Interviewer: The target is a LAGLIDADG homing endonuclease domain-containing protein from Bacillales: MIDFISDFLSGGVGFSTGVLDTRKIDSNIRLLRKKEWFKKIYENNQYYSLLIGNREVRAYLQSNFRVKRMIRNEKSQAKFLLLLNKKLKI

The starting binder is a nanobody: EVQLVESGGGLVQAGGSLRLFCAASGFTISRYTMAWLRQAPGKRREWVALISNQDVLLYAKSVKDRFTISRDNAKNTVSLQMNSLKPEDTAIYFCAKAELVDGTLHTSWGQGTQVTVSS

Backbone model:
Amino acid sequence: MIDFISDFLSGGVGFSTGVLDTRKIDSNIRLLRKKEWFKKIYENNQYYSLLIGNREVRAYLQSNFRVKRMIRNEKSQAKFLLLLNKKLKI
Amino acid sequence: EVQLVESGGGLVQAGGSLRLFCAASGFTISRYTMAWLRQAPGKRREWVALISNQDVLLYAKSVKDRFTISRDNAKNTVSLQMNSLKPEDTAIYFCAKAELVDGTLHTSWGQGTQVTVSS
């Protein structure tokens, strides 16, 4: 089952309208940038464009739960990288 | 048809090195995230290393700084350089094409190549 759709729909705490919270997303990105694996993503021009402009990627990063997991869990890091790959136009 | 064929495995002493190769056919590796997985006796298959279609690399903590994943898009091959090998690295190593399908990690992998590290 797709967890981030479930998180998005059940996110009554923080936002209930489905509108992206850019302050939360950007704060989470700043936190992730402290990690070496994420710095490599941030420095890649195509991935960077997704981080600042792709609604699905930004919605994914709005979840404090997912961001916390990515900081600690290598599988979660790999899943995020695969999401980015999927969203790239090749 | 998608096919992945691993090679380069063998018996090596602890501290030694091996280089694994993966030949891909039926798809273009440059368009996908490619990975190495391994399965030790009695254990679940675990993630070892991956290389994204944008050449971002991720490694499992247990192999970081010892293993290097790379690919040759012209030859449609992926490699895993394994240095400072330990007995804990003993496993069957699989090359895999990785993708998300509806939020679920989906992998296609080959038959594997055995790596045995002796004390």

Where do they meet?

Designer: On a mostly helical patch. The binder's CDR2 loop lies against target Tyr47, Ala78 and Leu81, CDR1 reaches target Leu82 and Asn85, and CDR3 covers target Leu82 and Leu83. Numbering runs sequentially along each chain, without an antibody scheme. All structures and effects on binding here are computed predictions, not laboratory measurements.

Interviewer: The first round changes binder serine 52 to tryptophan. What happens?

Designer: Ser52, in CDR2, hydrogen-bonds to target Tyr47 and rests against Leu81. The substitution is expected to hurt. The model cannot place the variant confidently, perhaps because tryptophan is too bulky here and lacks serine's hydroxyl.

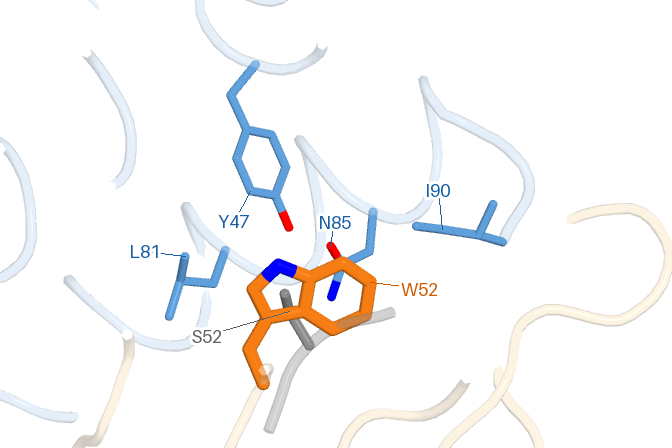
Serine 52 to tryptophan is shown with the old side chain gray, the new one orange, and target Tyr47, Leu81, Asn85 and Ile90 blue. The close-ups each come from a single predicted structure, whose polar contacts are dashed; the discussion ignores those that don't recur across predictions.

Interviewer: What about leucine 50 to glutamate?

Designer: This CDR2 leucine sits against target Ala78. The variant ranks far lower and has no dependable binding geometry. Burying a charge against a nonpolar surface is the likely cost.

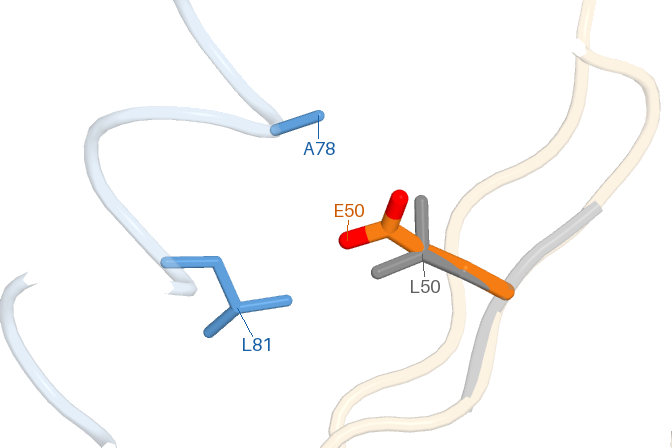
Leucine 50 to glutamate is overlaid on the parent's pose beside target Ala78 and Leu81.

Interviewer: And threonine 33 to glutamate together with leucine 105 to phenylalanine?

Designer: Thr33, in CDR1, contacts target Leu82 and hydrogen-bonds to Asn85, while binder Leu105, in CDR3, only grazes that same leucine. By the model, this variant is less likely to bind. Its placement is uncertain, and either the charge or the larger ring could be responsible.

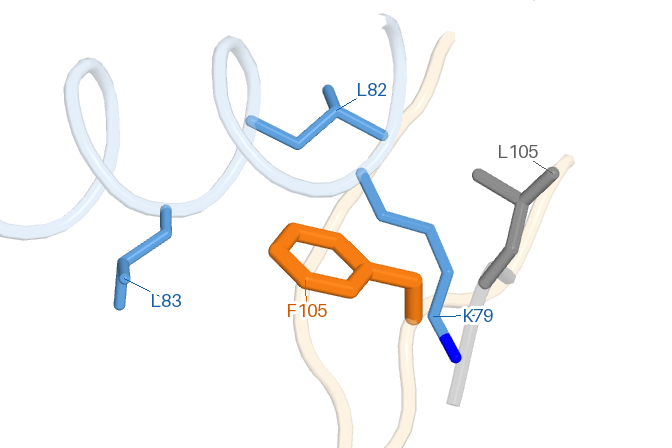
Leucine 105 to phenylalanine is overlaid on the parent's pose near target Lys79, Leu82 and Leu83.

Interviewer: How does glutamine 54 to valine fare?

Designer: Gln54, in CDR2, hydrogen-bonds to target Gln46 and leans on Tyr47 and Leu88. Valine ranks lower. No reliable contacts emerge, but its side chain cannot form that hydrogen bond, which may explain the drop.

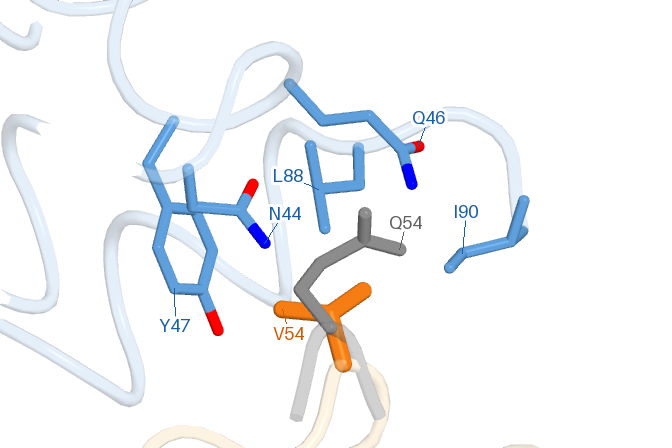
Glutamine 54 to valine appears with target Asn44, Gln46, Tyr47 and Leu88.

Interviewer: What does leucine 100 to glutamate do?

Designer: Leu100, in CDR3, nestles against target Leu82 and Leu83. Glutamate is expected to hurt. The complex is left uncertain, plausibly because a carboxylate disrupts this small cluster of leucines.

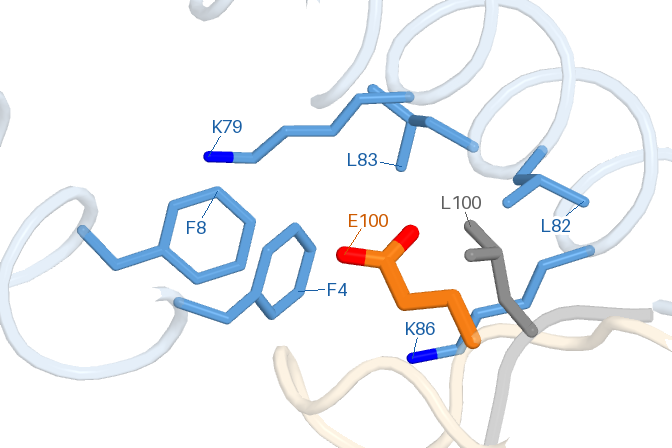
Leucine 100 to glutamate is shown among target Phe4, Phe8, Lys79, Leu82, Leu83 and Lys86.

Interviewer: And glutamine 54 to threonine?

Designer: This again replaces the side chain touching target Gln46, Tyr47 and Leu88. It ranks lower, without a trustworthy pose. Threonine can form hydrogen bonds but is short and branched like valine, so glutamine's reach probably matters as well as its polarity.

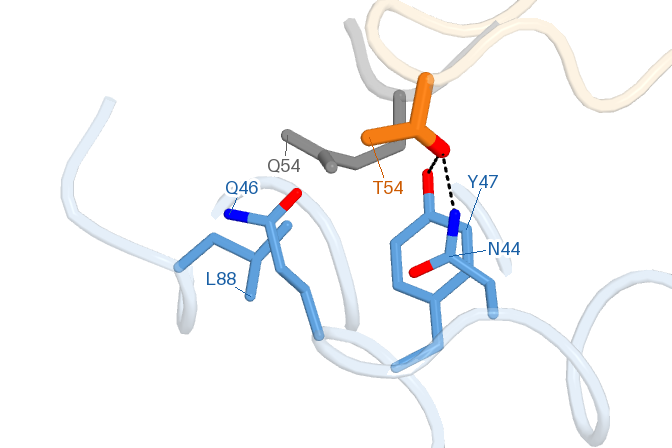
Glutamine 54 to threonine appears beside target Asn44, Gln46, Tyr47 and Leu88.

Interviewer: The next round pairs leucine 100 to lysine with aspartate 102 to serine. What follows?

Designer: Both lie in CDR3, where Leu100 meets target Leu82 and Leu83, and binder Asp102 just brushes target Lys86. The model makes this variant far less likely to bind and settles on no clear arrangement. I suspect the lost hydrophobic contact, though this round cannot separate the substitutions.

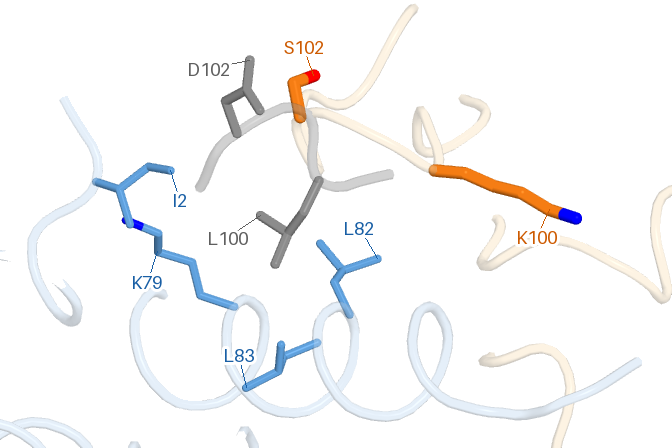
Leucine 100 to lysine and aspartate 102 to serine are overlaid on the parent's pose near target Ile2, Lys79, Leu82 and Leu83.

Interviewer: What about valine 56 to phenylalanine?

Designer: Val56, in CDR2, fits among target Lys40, Tyr47 and Leu81. Phenylalanine ranks lower, and its contacts cannot be read with confidence. Both residues are hydrophobic, so the ring may simply be too large.

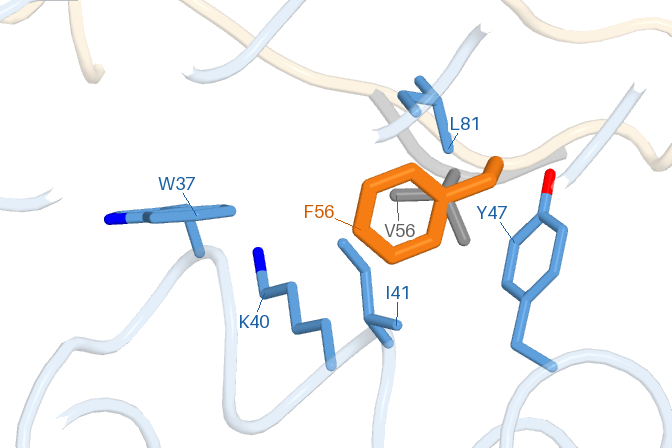
Valine 56 to phenylalanine is shown with target Trp37, Lys40, Ile41, Tyr47 and Leu81.

Interviewer: And serine 52 to isoleucine with alanine 98 to tryptophan?

Designer: Ser52 bonds to target Tyr47 and touches Leu81, while binder Ala98, in CDR3, contacts target Leu82. Together the substitutions are expected to hurt. No firm pose results. Each enlarges a small interface residue, so either could cause crowding.

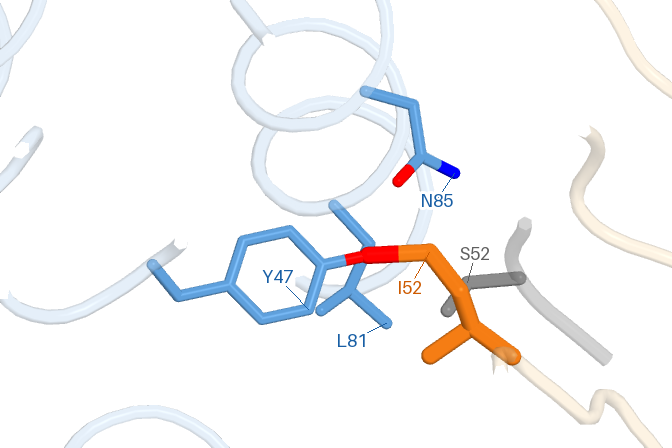
Serine 52 to isoleucine appears with target Tyr47, Leu81 and Asn85.

Interviewer: What comes of arginine 31 to tryptophan with leucine 58 to proline?

Designer: Arg31, in CDR1, has no consistent target contact, whereas Leu58, in CDR2, touches target Trp37, Gln77, Ala78 and Leu81. The pair ranks far lower and cannot be placed reliably. Proline is the likelier cause, since it removes the leucine's broad surface and may distort the backbone, but its effect is not isolated.

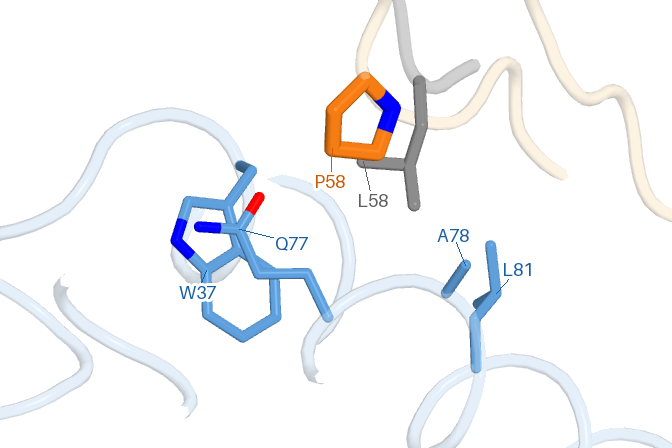
Leucine 58 to proline is overlaid on the parent's pose beside target Trp37, Gln77, Ala78 and Leu81.

Interviewer: How about leucine 105 to isoleucine?

Designer: Leu105 makes only glancing contact with target Leu82. The substitution is expected to help, and this variant becomes the parent sequence. Ile105 lies against target Lys75, Lys79 and Leu82. Branching closer to the backbone seems to fit the helix better, and lysine's long carbon chain can offer a nonpolar surface.

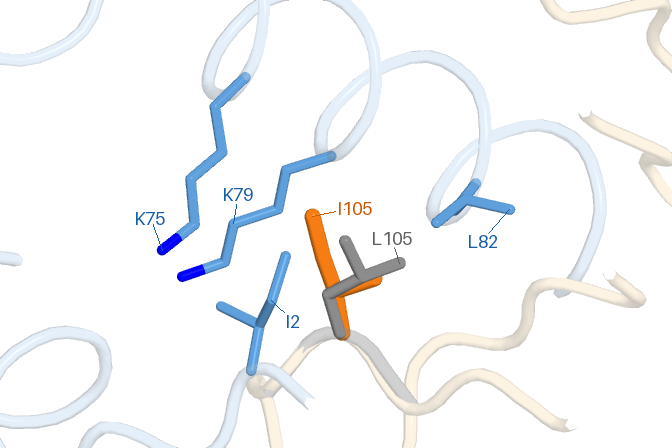
Leucine 105 to isoleucine is shown near target Ile2, Lys75, Lys79 and Leu82, with the old binder overlaid on the new pose.

Interviewer: And asparagine 53 to serine?

Designer: In the current parent, this CDR2 asparagine hydrogen-bonds to target Tyr47 and Asn85, and also meets Asn85 through packing and a backbone hydrogen bond. Serine ranks higher and joins Ile105 in the parent sequence. It keeps both kinds of hydrogen bond to target Asn85 but loses the other interactions, so the contacts alone do not explain the gain.

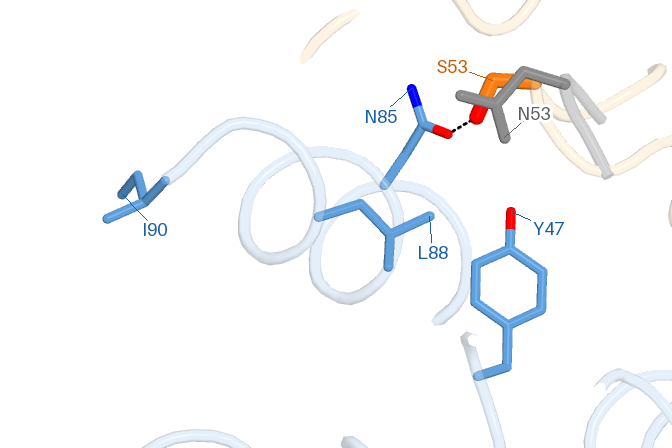
Asparagine 53 to serine appears with target Tyr47, Asn85, Leu88 and Ile90.

Interviewer: What does valine 56 to glutamate do?

Designer: Val56 now touches target Ile41 as well as Lys40, Tyr47 and Leu81. Binding becomes far less likely, by the model, and no convincing complex emerges. Despite the nearby lysine, the pocket probably suits a compact nonpolar residue, which also fits the phenylalanine result.

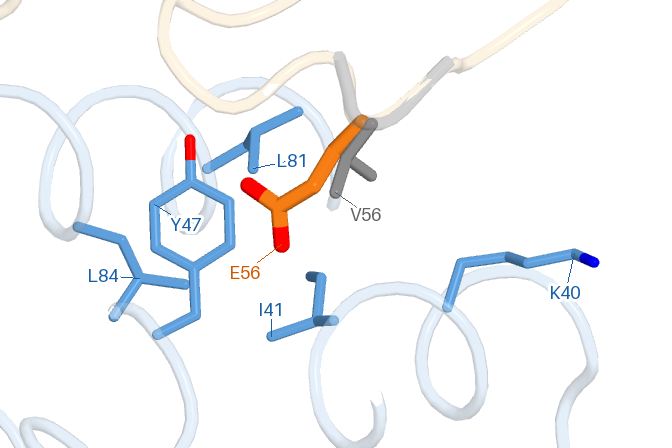
Valine 56 to glutamate is overlaid on the parent's pose among target Lys40, Ile41, Tyr47 and Leu81.

Interviewer: And leucine 100 to lysine by itself?

Designer: In this parent, Leu100 rests on target Lys79, Leu82 and Leu83. The variant ranks far lower. Its lysine contacts target Leu9 and Lys86 instead, and binder Ala98 loses target Leu82, although binder Gln54 gains a hydrogen bond to target Asn44. With either charge predicted to hurt, position 100 appears to need a hydrophobic side chain.

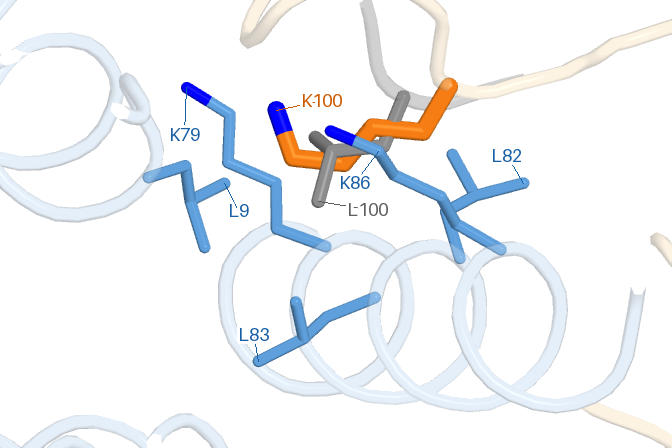
Leucine 100 to lysine is shown with target Leu9, Lys79, Leu82, Leu83 and Lys86.

Interviewer: What about serine 52 to tryptophan with threonine 104 to glutamine?

Designer: Ser52 still bonds to target Tyr47 and touches Leu81, while binder Thr104, in CDR3, skims target Ser6. The combination is expected to hurt greatly, and its pose is unresolved. Tryptophan alone ranks lower in the first round, but the larger drop here could reflect either the glutamine or the changed parent.

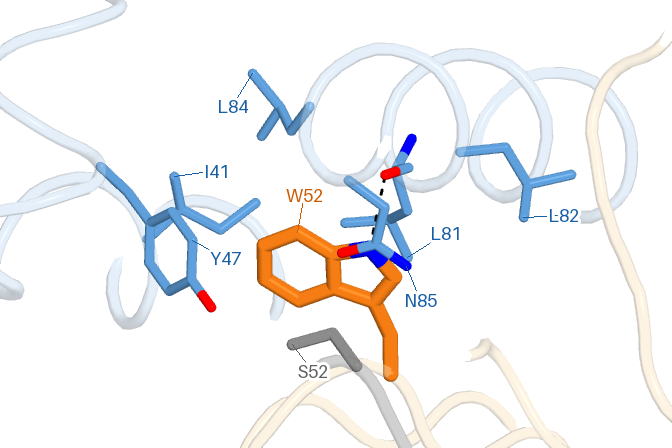
Serine 52 to tryptophan appears among target Ile41, Tyr47, Leu81, Leu82, Leu84 and Asn85.

Interviewer: And serine 52 to valine?

Designer: The same contacts with target Tyr47 and Leu81 are involved. Valine ranks far lower, with no secure placement. It is only modestly larger than serine, so the missing hydroxyl, common to every replacement tried here, may matter more than bulk.

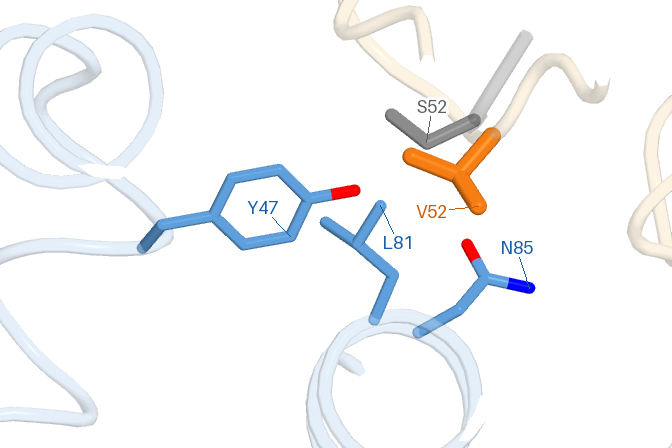
Serine 52 to valine is shown beside target Tyr47, Leu81 and Asn85.

Interviewer: How does leucine 50 to valine fare with glycine 103 to methionine?

Designer: Leu50 by now scarcely reaches target Ala78, and binder Gly103, in CDR3, makes a backbone hydrogen bond to target Lys79. The variant is more likely to bind, by the model, so both substitutions enter the parent sequence. Val50 lightly touches target Ala78 and Leu81, while Met103 keeps the backbone bond and reaches target Tyr60. Binder Trp47 also gains contact with target Ala78, and binder Ile105 regains target Lys75. Methionine's added nonpolar contact is a plausible reason, but neither substitution is assessed alone.

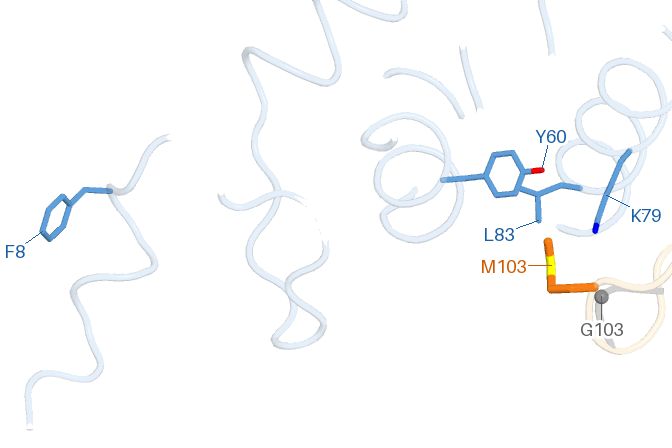
Glycine 103 to methionine appears with target Phe8, Tyr60, Lys79 and Leu83.

Interviewer: Which design ranks highest overall?

Designer: The one combining leucine 50 to valine, asparagine 53 to serine, glycine 103 to methionine and leucine 105 to isoleucine. It ranks far higher than the start, with moderate confidence in its predicted interface. Its sequence is: EVQLVESGGGLVQAGGSLRLFCAASGFTISRYTMAWLRQAPGKRREWVAVISSQDVLLYAKSVKDRFTISRDNAKNTVSLQMNSLKPEDTAIYFCAKAELVDMTIHTSWGQGTQVTVSS

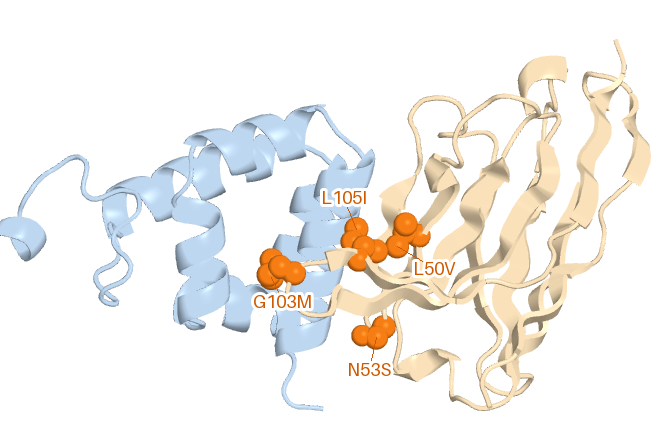
The whole final complex shows the target in pale blue and the binder in pale orange, with side chains that differ from the start as orange spheres.

Interviewer: So what does this target want from a binder?

Designer: The predictions favor closely fitted hydrophobic side chains around target Leu81, Leu82 and Leu83. On the binder, that means a compact valine at 56, leucines at 58 and 100, and isoleucine at 105. Methionine at 103, favored jointly with valine at 50, extends the interface to target Tyr60. Binder Thr33 and Ala98 also cover target Leu82, while in the framework Trp47 meets target Lys75 and Ala78, and Lys61 makes a backbone hydrogen bond to target Glu74.

Beside that surface, they favor three polar CDR2 residues: Ser52 bonding to target Tyr47, Ser53 to target Asn85, and the longer Gln54 to target Gln46.

They disfavor glutamate at binder positions 50 and 56, either charge at 100, phenylalanine at 56, short branched residues at 54, and larger nonpolar residues at 52. Proline at 58, glutamate at 33, tryptophan at 98 and phenylalanine at 105 are also suspect, though the evidence against them comes only from paired substitutions.